The target is the Bet V I allergen from Sordariomycetes.

Target sequence: MDKEKTHEVVRVIDAPVSEVWAIISAFGSERLWFPGVVKSSLDGFGIGAVRTLTFDNGTVVHERLEVADPQTHTIRYLILDGVPNTTNPRGTLRPNGIEGDKTEFSWSGASDWTDPSFKPVLAGILDEMFKGCMDAVAQKLK

Starting minibinder sequence: MNEEDKKYIEAFVKFHKFALKTLDELIGTPKYEEDAKNYAKLVGQFFTWLAERYPKEEVVEVFKKL

This is the structural model for those sequences.
Amino acid sequence: MDKEKTHEVVRVIDAPVSEVWAIISAFGSERLWFPGVVKSSLDGFGIGAVRTLTFDNGTVVHERLEVADPQTHTIRYLILDGVPNTTNPRGTLRPNGIEGDKTEFSWSGASDWTDPSFKPVLAGILDEMFKGCMDAVAQKLK
Amino acid sequence: MNEEDKKYIEAFVKFHKFALKTLDELIGTPKYEEDAKNYAKLVGQFFTWLAERYPKEEVVEVFKKL
């Protein structure tokens, strides 16, 4: 059972997995592709580096890269700012190559919940954000 | 150089192509100079990270094959 998962979106992207991986693994450059990001930067590089994302609504988030595995094309990051009613909120991106030079792209959010009554609200926010970012990746790779 | 880092370099080179194309589309806009400068900084961080891990000659050889 996946008791920590808040939400997951899976979509097929009409592009090879190596191209999807190139975009998502470039921590610090989200300004160039991530919808709503007006500024991005990276402190450090590689595992342990912290990206800072500033969104057009004024929100600023700091995320530490925990996993960047080019073998499995897995990205996992810790949301350092936290998420209300959670402990250790994380995002995981997992593009997988499929037939026809396409990618089955999974993006999930997970955390330990101290009060799970807020979980449906967070899941709705993640659904919109993940789908919007996946659409942007698909558009960039046309 | 280990295989994981070679694959990560290959991914970054591929992203670099996207970044240059995206920045070209921003030429003449108010945000171009800041976006180009911030991307150049990230490229510098990448090469610093490589230099901490591998001899320069080894890095050059990997890039020649890409």
């Amino acid at each position: 059972m996946d008791k920590e998962k808040t939400h997951e979106v899976v979509r097929v992207i009409d592009a090879p997995v190596s191209e999807v991986w190139a975009i998502i693994s470039a921590f610090g450059s989200e300004r160039l592709w991530f919808p709503g990001v007006v500024k991005s930067s990276l402190d450090g590089f590689g595992i342990g580096a912290v990206r800072t994302l500033t969104f057009d609504n004024g929100t600023v988030v700091h995320e530490r890269l925990e996993v960047a595995d080019p073998q499995t094309h897995t990205i996992r990051y810790l949301i350092l700012d936290g998420v209300p009613n959670t402990t250790n909120p994380r995002g995981t991106l997992r593009p997988n190559g499929i037939e026809g030079d396409k990618t089955e792209f999974s993006w999930s959010g997970a955390s330990d919940w101290t009060d799970p009554s807020f979980k449906p609200v967070l899941a709705g926010i993640l659904d919109e954000m993940f789908k919007g970012c996946m659409d942007a990746v698909a558009q960039k790779l046309k | 150089m280990n295989e994981e880092d070679k694959k990560y370099i290959e991914a970054f080179v591929k992203f670099h192509k996207f970044a240059l194309k995206t920045l070209d589309e921003l030429i003449g806009t108010p945000k171009y100079e800041e976006d180009a400068k911030n991307y150049a900084k990230l490229v510098g961080q990448f090469f610093t990270w490589l230099a901490e891990r591998y001899p320069k000659e080894e890095v050059v050889e990997v890039f020649k094959k890409l």

All structures and changes in binding described here are computed predictions, and none has been checked by measurement.

The first design changes the binder's E to K at position 3, K to Q at position 14 and D to E at position 24, all in helix 1. Only K14 has steady target contacts, against S18, E19 and A22. The result is predicted to bind much better and becomes the parent sequence. Q14 keeps target S18 and A22, and binder A11 gains target W21. The neutral amide may seat the helix better, but no single replacement can take the credit.

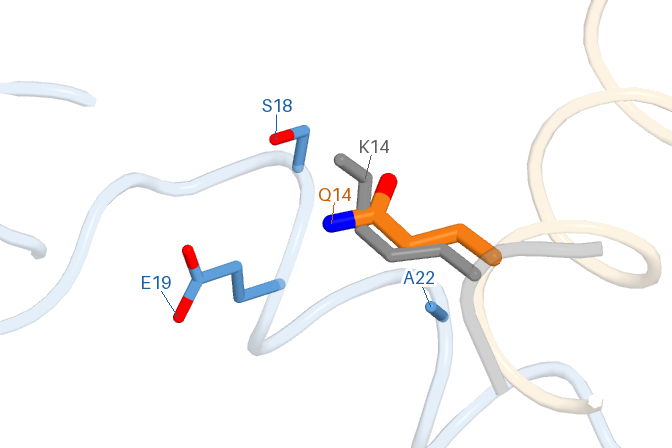
K to Q at position 14, with the old side chain gray, the new one orange, and target S18, E19 and A22 blue. Dashes in these pictures mark polar contacts in a single prediction; a bond that most other predictions lack is treated as absent in the text.

Next come E to N at position 4, K to Q at position 7 and T to D at position 48. E4 lies near the like-charged target D69, K7 rests on target P70 and hydrogen-bonds to Q71, and T48 in helix 2 has no lasting target contact. Together they are predicted to destabilize the complex greatly. N4 takes over the hydrogen bond and Q7 keeps P70, so the contacts hardly explain the loss.

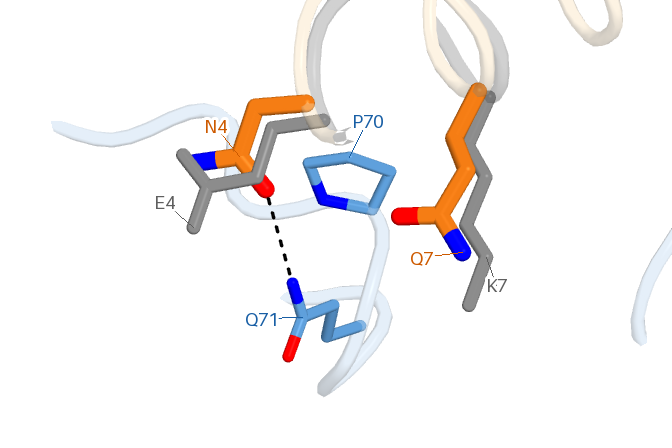
E to N at position 4 and K to Q at position 7, beside target P70 and Q71.

Another design combines K to F at position 7, Q to E at position 14 and A to V at position 19. On the target, K7 meets P70 and Q71, Q14 meets S18 and A22, and A19 grazes L32. This variant is predicted to bind much worse, and it cannot be placed reliably. A lost hydrogen bond or a new acid near target E19 could contribute.

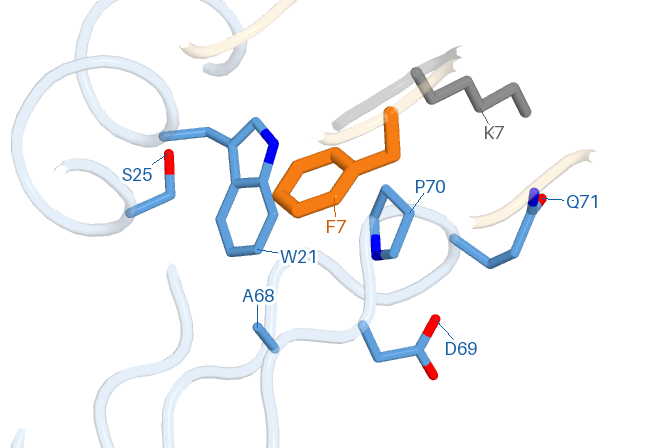
K to F at position 7, overlaid on the parent pose near target W21, P70 and Q71.

On its own, E to N at position 4 removes the acid near target D69. The design is predicted to bind worse. N4 lies against target P70, which gives no obvious reason. Perhaps E4 steadies its own helix by pairing with binder K7, one turn away.

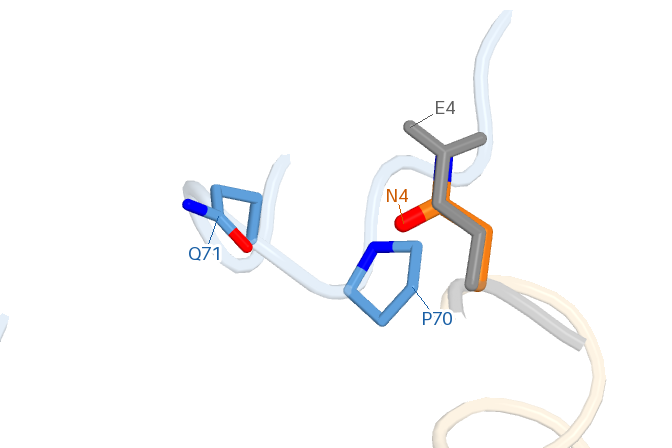
E to N at position 4, with target P70 and Q71.

Replacing I with A at position 9 shortens a helix 1 residue that has no steady partner on the target. This is predicted to destabilize the complex. A9 has no partner either, although binder Y8 gains a hydrogen bond to the target's S25 backbone. The cost may lie in the binder's own packing.

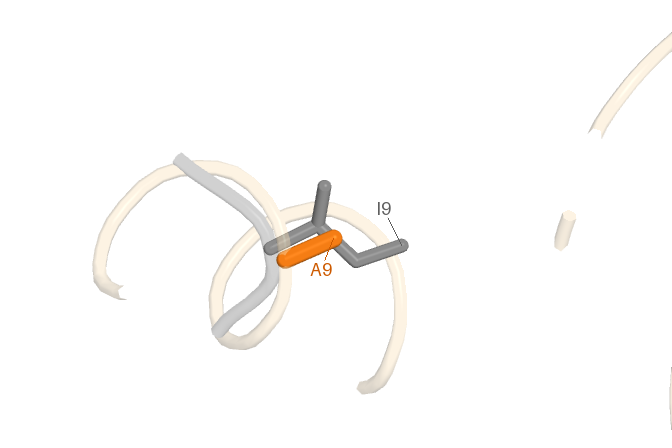
I to A at position 9, with no target residue close enough to draw.

Y to R at position 8, D to P at position 35 and L to I at position 42 arrive together. Y8 covers target F45 and G46, D35 forms a salt bridge with target R31, and binder L42 sits against target S29, L42 and F45. Much worse binding is predicted, with no dependable pose. Proline probably disrupts helix 2 as well as removing the bridge, and arginine seems ill suited to a nonpolar patch.

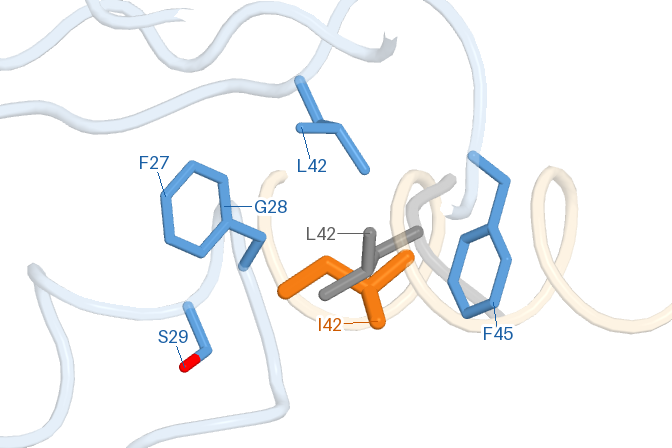
L to I at position 42, laid onto the parent pose beside target S29, L42 and F45.

The next replacements are K to Q at position 7, K to R at position 21 and I to K at position 27, in the binder's loop. Of the old residues, only K7 steadily touches the target, at P70 and Q71. This design is predicted to bind better, and all three enter the parent sequence. Q7 keeps P70, R21 and K27 make no regular target contact, and binder Y8 hydrogen-bonds to the target's S25 backbone. A more polar loop might help, though its effect is not isolated.

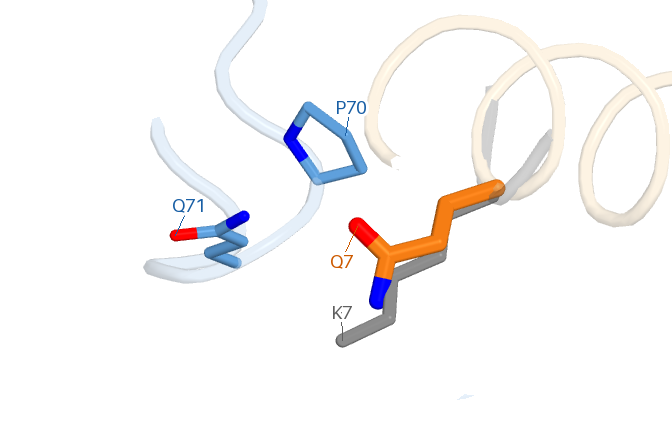
K to Q at position 7, next to target P70 and Q71.

On this parent, a design makes Y to L at position 8, Q to Y at position 14 and K to D at position 31. Y8 engages target S25 and F45, Q14 lies on target S18, E19 and A22, and K31 brushes target R31 and V38. The combination is predicted to destabilize the complex strongly. Y14 hydrogen-bonds to E19 and D31 forms a salt bridge with R31, but L8 merely skims target W21, and binder positions 8, 12 and 42 all lose F45. The new polar contacts apparently cannot repay that lost packing.

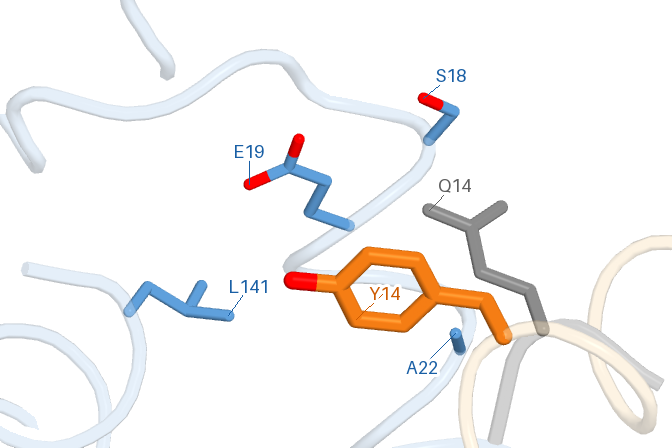
Q to Y at position 14, among target S18, E19, A22 and L141.

Q to E at position 45 alters a helix 2 amide that hydrogen-bonds to the backbone of target L42 and G44. With this replacement alone, the design is predicted to bind far worse, and its placement becomes uncertain. Glutamate has nearly the same shape but cannot donate hydrogen bonds, so it probably presents a negative charge to backbone carbonyls.

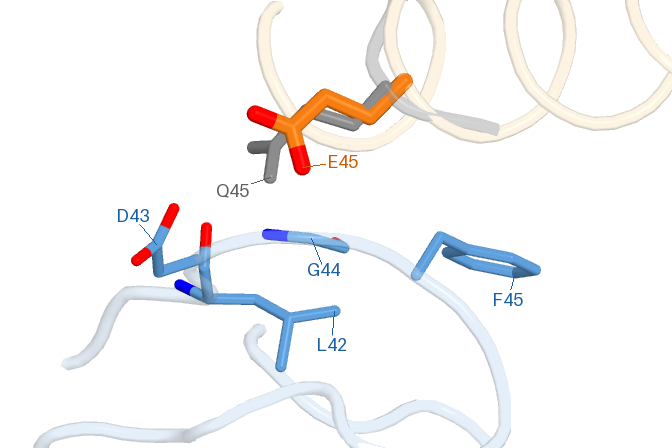
Q to E at position 45, beside target L42, D43, G44 and F45.

The same Q to E at position 45 is then joined by A to F at position 19 and L to A at position 42. Besides the backbone bonds of Q45, this involves A19's light touch on target L32 and binder L42's contacts with target S29, L42 and F45. The set is predicted to destabilize the complex severely, and no trustworthy pose emerges. The glutamate could suffice, so the other two cannot be judged.

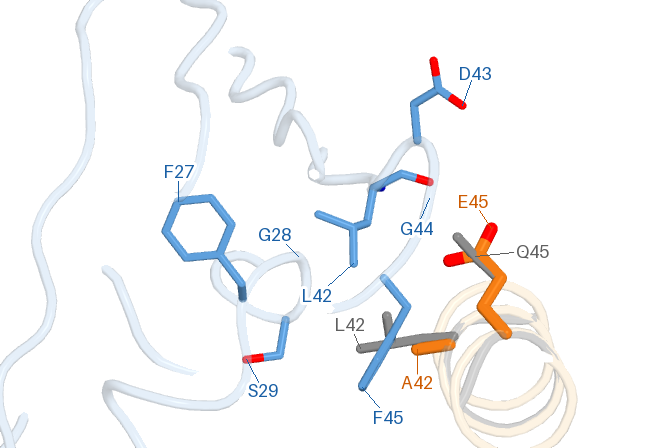
L to A at position 42 and Q to E at position 45, overlaid on the parent pose near target S29, L42, G44 and F45.

K to Y at position 31 exchanges a lysine that only just reaches target R31 and V38. Predicted binding is essentially unchanged, and the parent sequence stays. Y31 scarcely meets R31, suggesting that this position is too peripheral for a ring to add much.

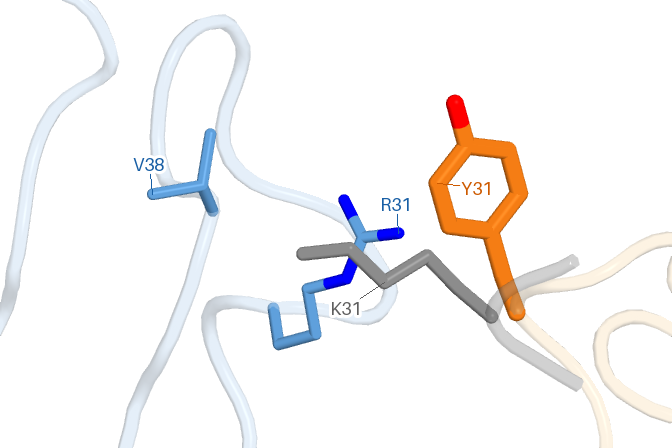
K to Y at position 31, with target R31 and V38.

Another design carries K to R at position 3, E to Q at position 4 and F to A at position 46. K3 grazes target Q71, E4 rests on target P70 near D69, and F46 leans on target F45. It is predicted to bind worse. R3, Q4 and A46 still reach Q71, P70 and F45 respectively, but binder Q14, F15 and Y39 lose target S18, W33 and L32. Removing the ring may loosen the fit, although the three effects are not separated.

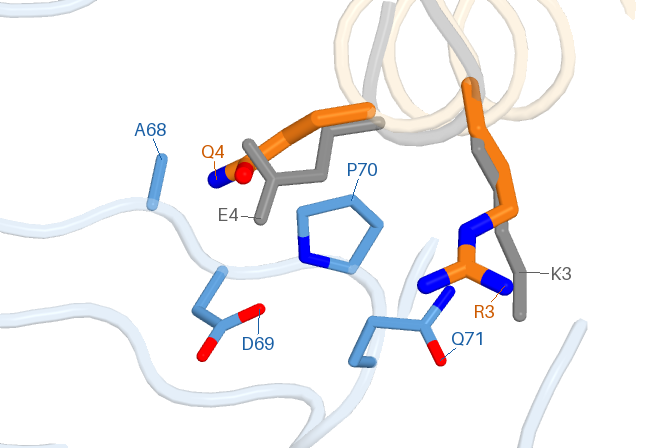
K to R at position 3 and E to Q at position 4, near target D69, P70 and Q71.

W to I at position 49 replaces another helix 2 aromatic lying on target F45. The replacement is predicted to destabilize the complex. I49 touches target G44 and F45, while helix 1 contacts shift: binder D5 gains F45 and binder F12 loses it. The broad indole probably holds this loop better than a short branched chain.

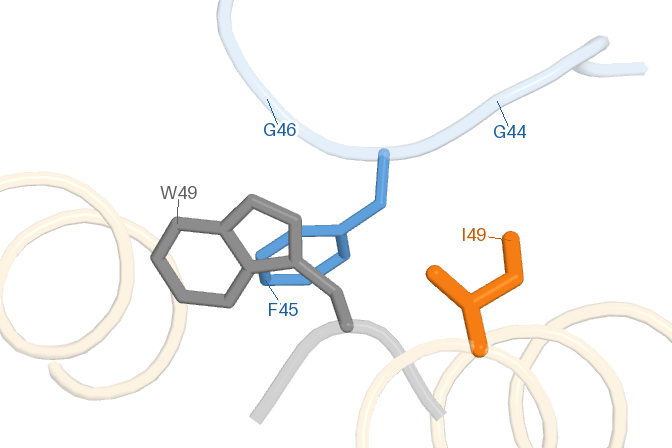
W to I at position 49, against target G44, F45 and G46.

Q to I at position 14 puts a nonpolar residue where glutamine meets target S18, E19 and A22. The design is predicted to bind about as well as the parent sequence, which is retained. I14 keeps E19 and A22, and binder R21 gains a hydrogen bond to the target's K140 backbone. The amide itself therefore seems dispensable.

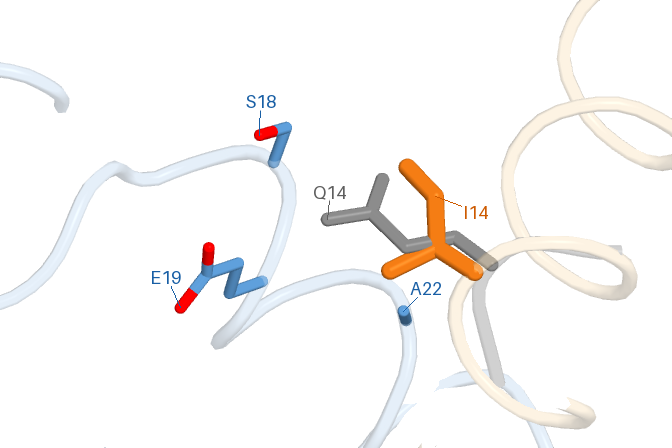
Q to I at position 14, beside target S18, E19 and A22.

A to I at position 11 and F to M at position 46 now accompany W to I at position 49. A11 lightly touches target W21, A22 and S25, and both aromatics contact target F45. Predicted binding is much worse. I11 presses on W21 and S25, and M46 and I49 still reach F45, but binder F12 again loses it. The loss exceeds that from I49 alone, perhaps through crowding at position 11 or the removal of a second ring.

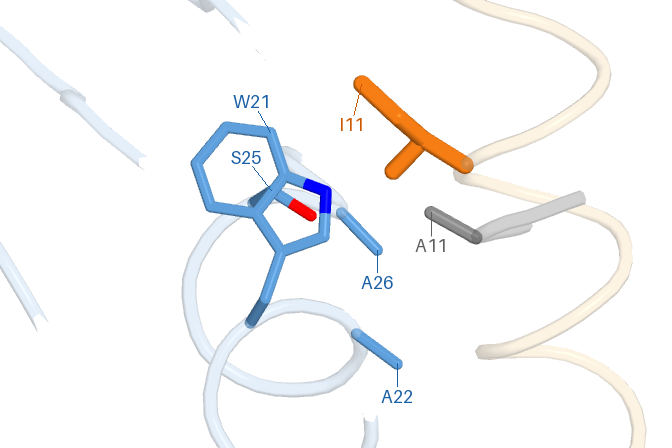
A to I at position 11, facing target W21, A22, S25 and A26.

The next design has F to E at position 18, T to Y at position 22 and Q to L at position 45. F18 nestles against target I23, W33 and K140, T22 meets target L32, and Q45 bonds to the target backbone. These replacements are predicted to destabilize the complex greatly, leaving no reliable pose. An acid in a largely nonpolar site and a leucine side chain unable to hydrogen-bond are both plausible causes.

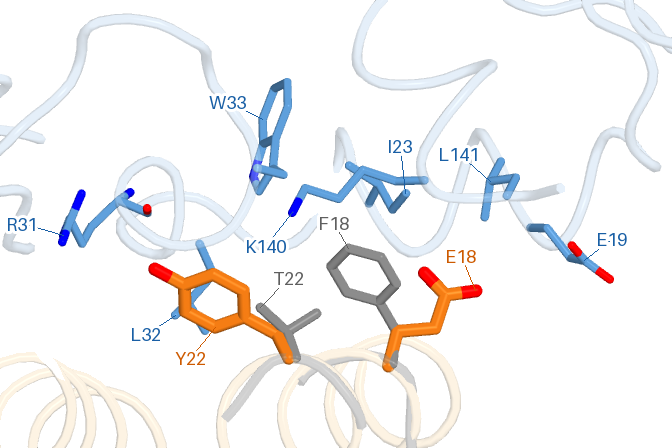
F to E at position 18 and T to Y at position 22, laid onto the parent pose near target I23, L32, W33 and K140.

A to T at position 11, Q to E at position 14 and L to R at position 42 follow. A11 and Q14 face the target helix around A22, while binder L42 contacts target S29, L42 and F45. The variant is predicted to bind far worse, and its contacts cannot be assigned with confidence. Arginine may bury a charge beside F45, and E14 may repel target E19.

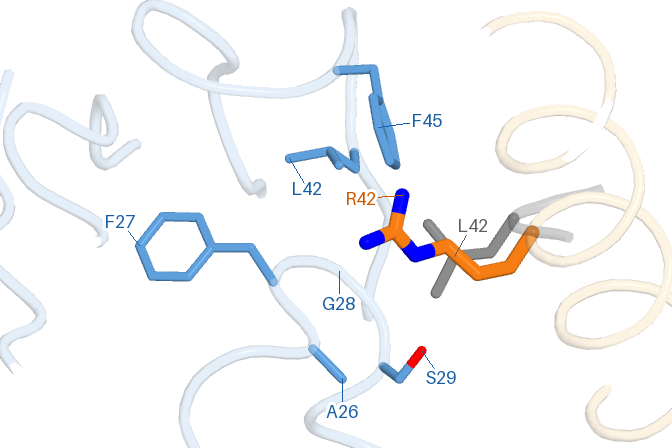
L to R at position 42, among target G28, S29, L42 and F45.

E to N at position 4 is made again, now in the parent sequence carrying Q7, R21 and K27, where E4 sits on target P70 near D69. Here it is predicted to stabilize the complex and is kept. N4 retains P70 without the like charge, while binder Y8 gains target G46 and gives up its bond to S25. With K7 gone, the acid may have lost a helpful partner, leaving mainly repulsion. The earlier design pairing N4 with Q7 may then have suffered from D48, or from lacking R21 and K27.

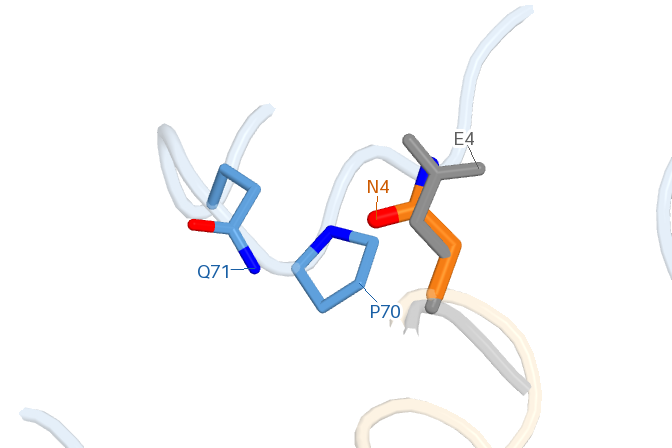
E to N at position 4, alongside target P70 and Q71.

This is the best design overall, predicted to bind much better than the start, with a confidently modelled interface. It carries K3, N4, Q7, Q14, R21, E24 and K27.

Final sequence: MNKNDKQYIEAFVQFHKFALRTLEELKGTPKYEEDAKNYAKLVGQFFTWLAERYPKEEVVEVFKKL

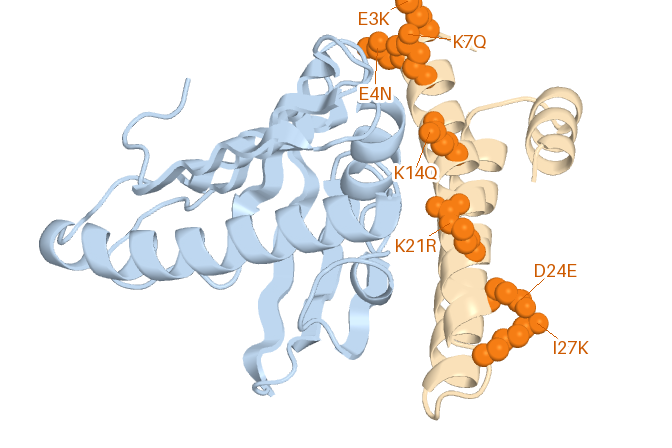
The whole final complex, with the target pale blue, the binder pale orange and side chains that differ from the start as orange spheres.

The predictions favor a binder that surrounds target F45 with large aromatic or nonpolar side chains, here Y8, F12, L42, F46 and W49, and offers an amide at position 45 to the backbone of target L42 and G44. Single replacements support Q45 and W49 most directly, along with I9 outside the interface. The favored designs also keep binder F15 and F18 over target I23 and W33, and binder D35 paired with target R31. Near target P70, neutral amides at positions 4 and 7 are preferred, though this depends on the surrounding sequence, while position 14 accepts glutamine or isoleucine. The predictions disfavor an acid at position 45 and smaller residues around target F45. On the weaker evidence of combined replacements, they also argue against charges at positions 8, 14, 18 and 42, bulk at position 11 and proline in helix 2.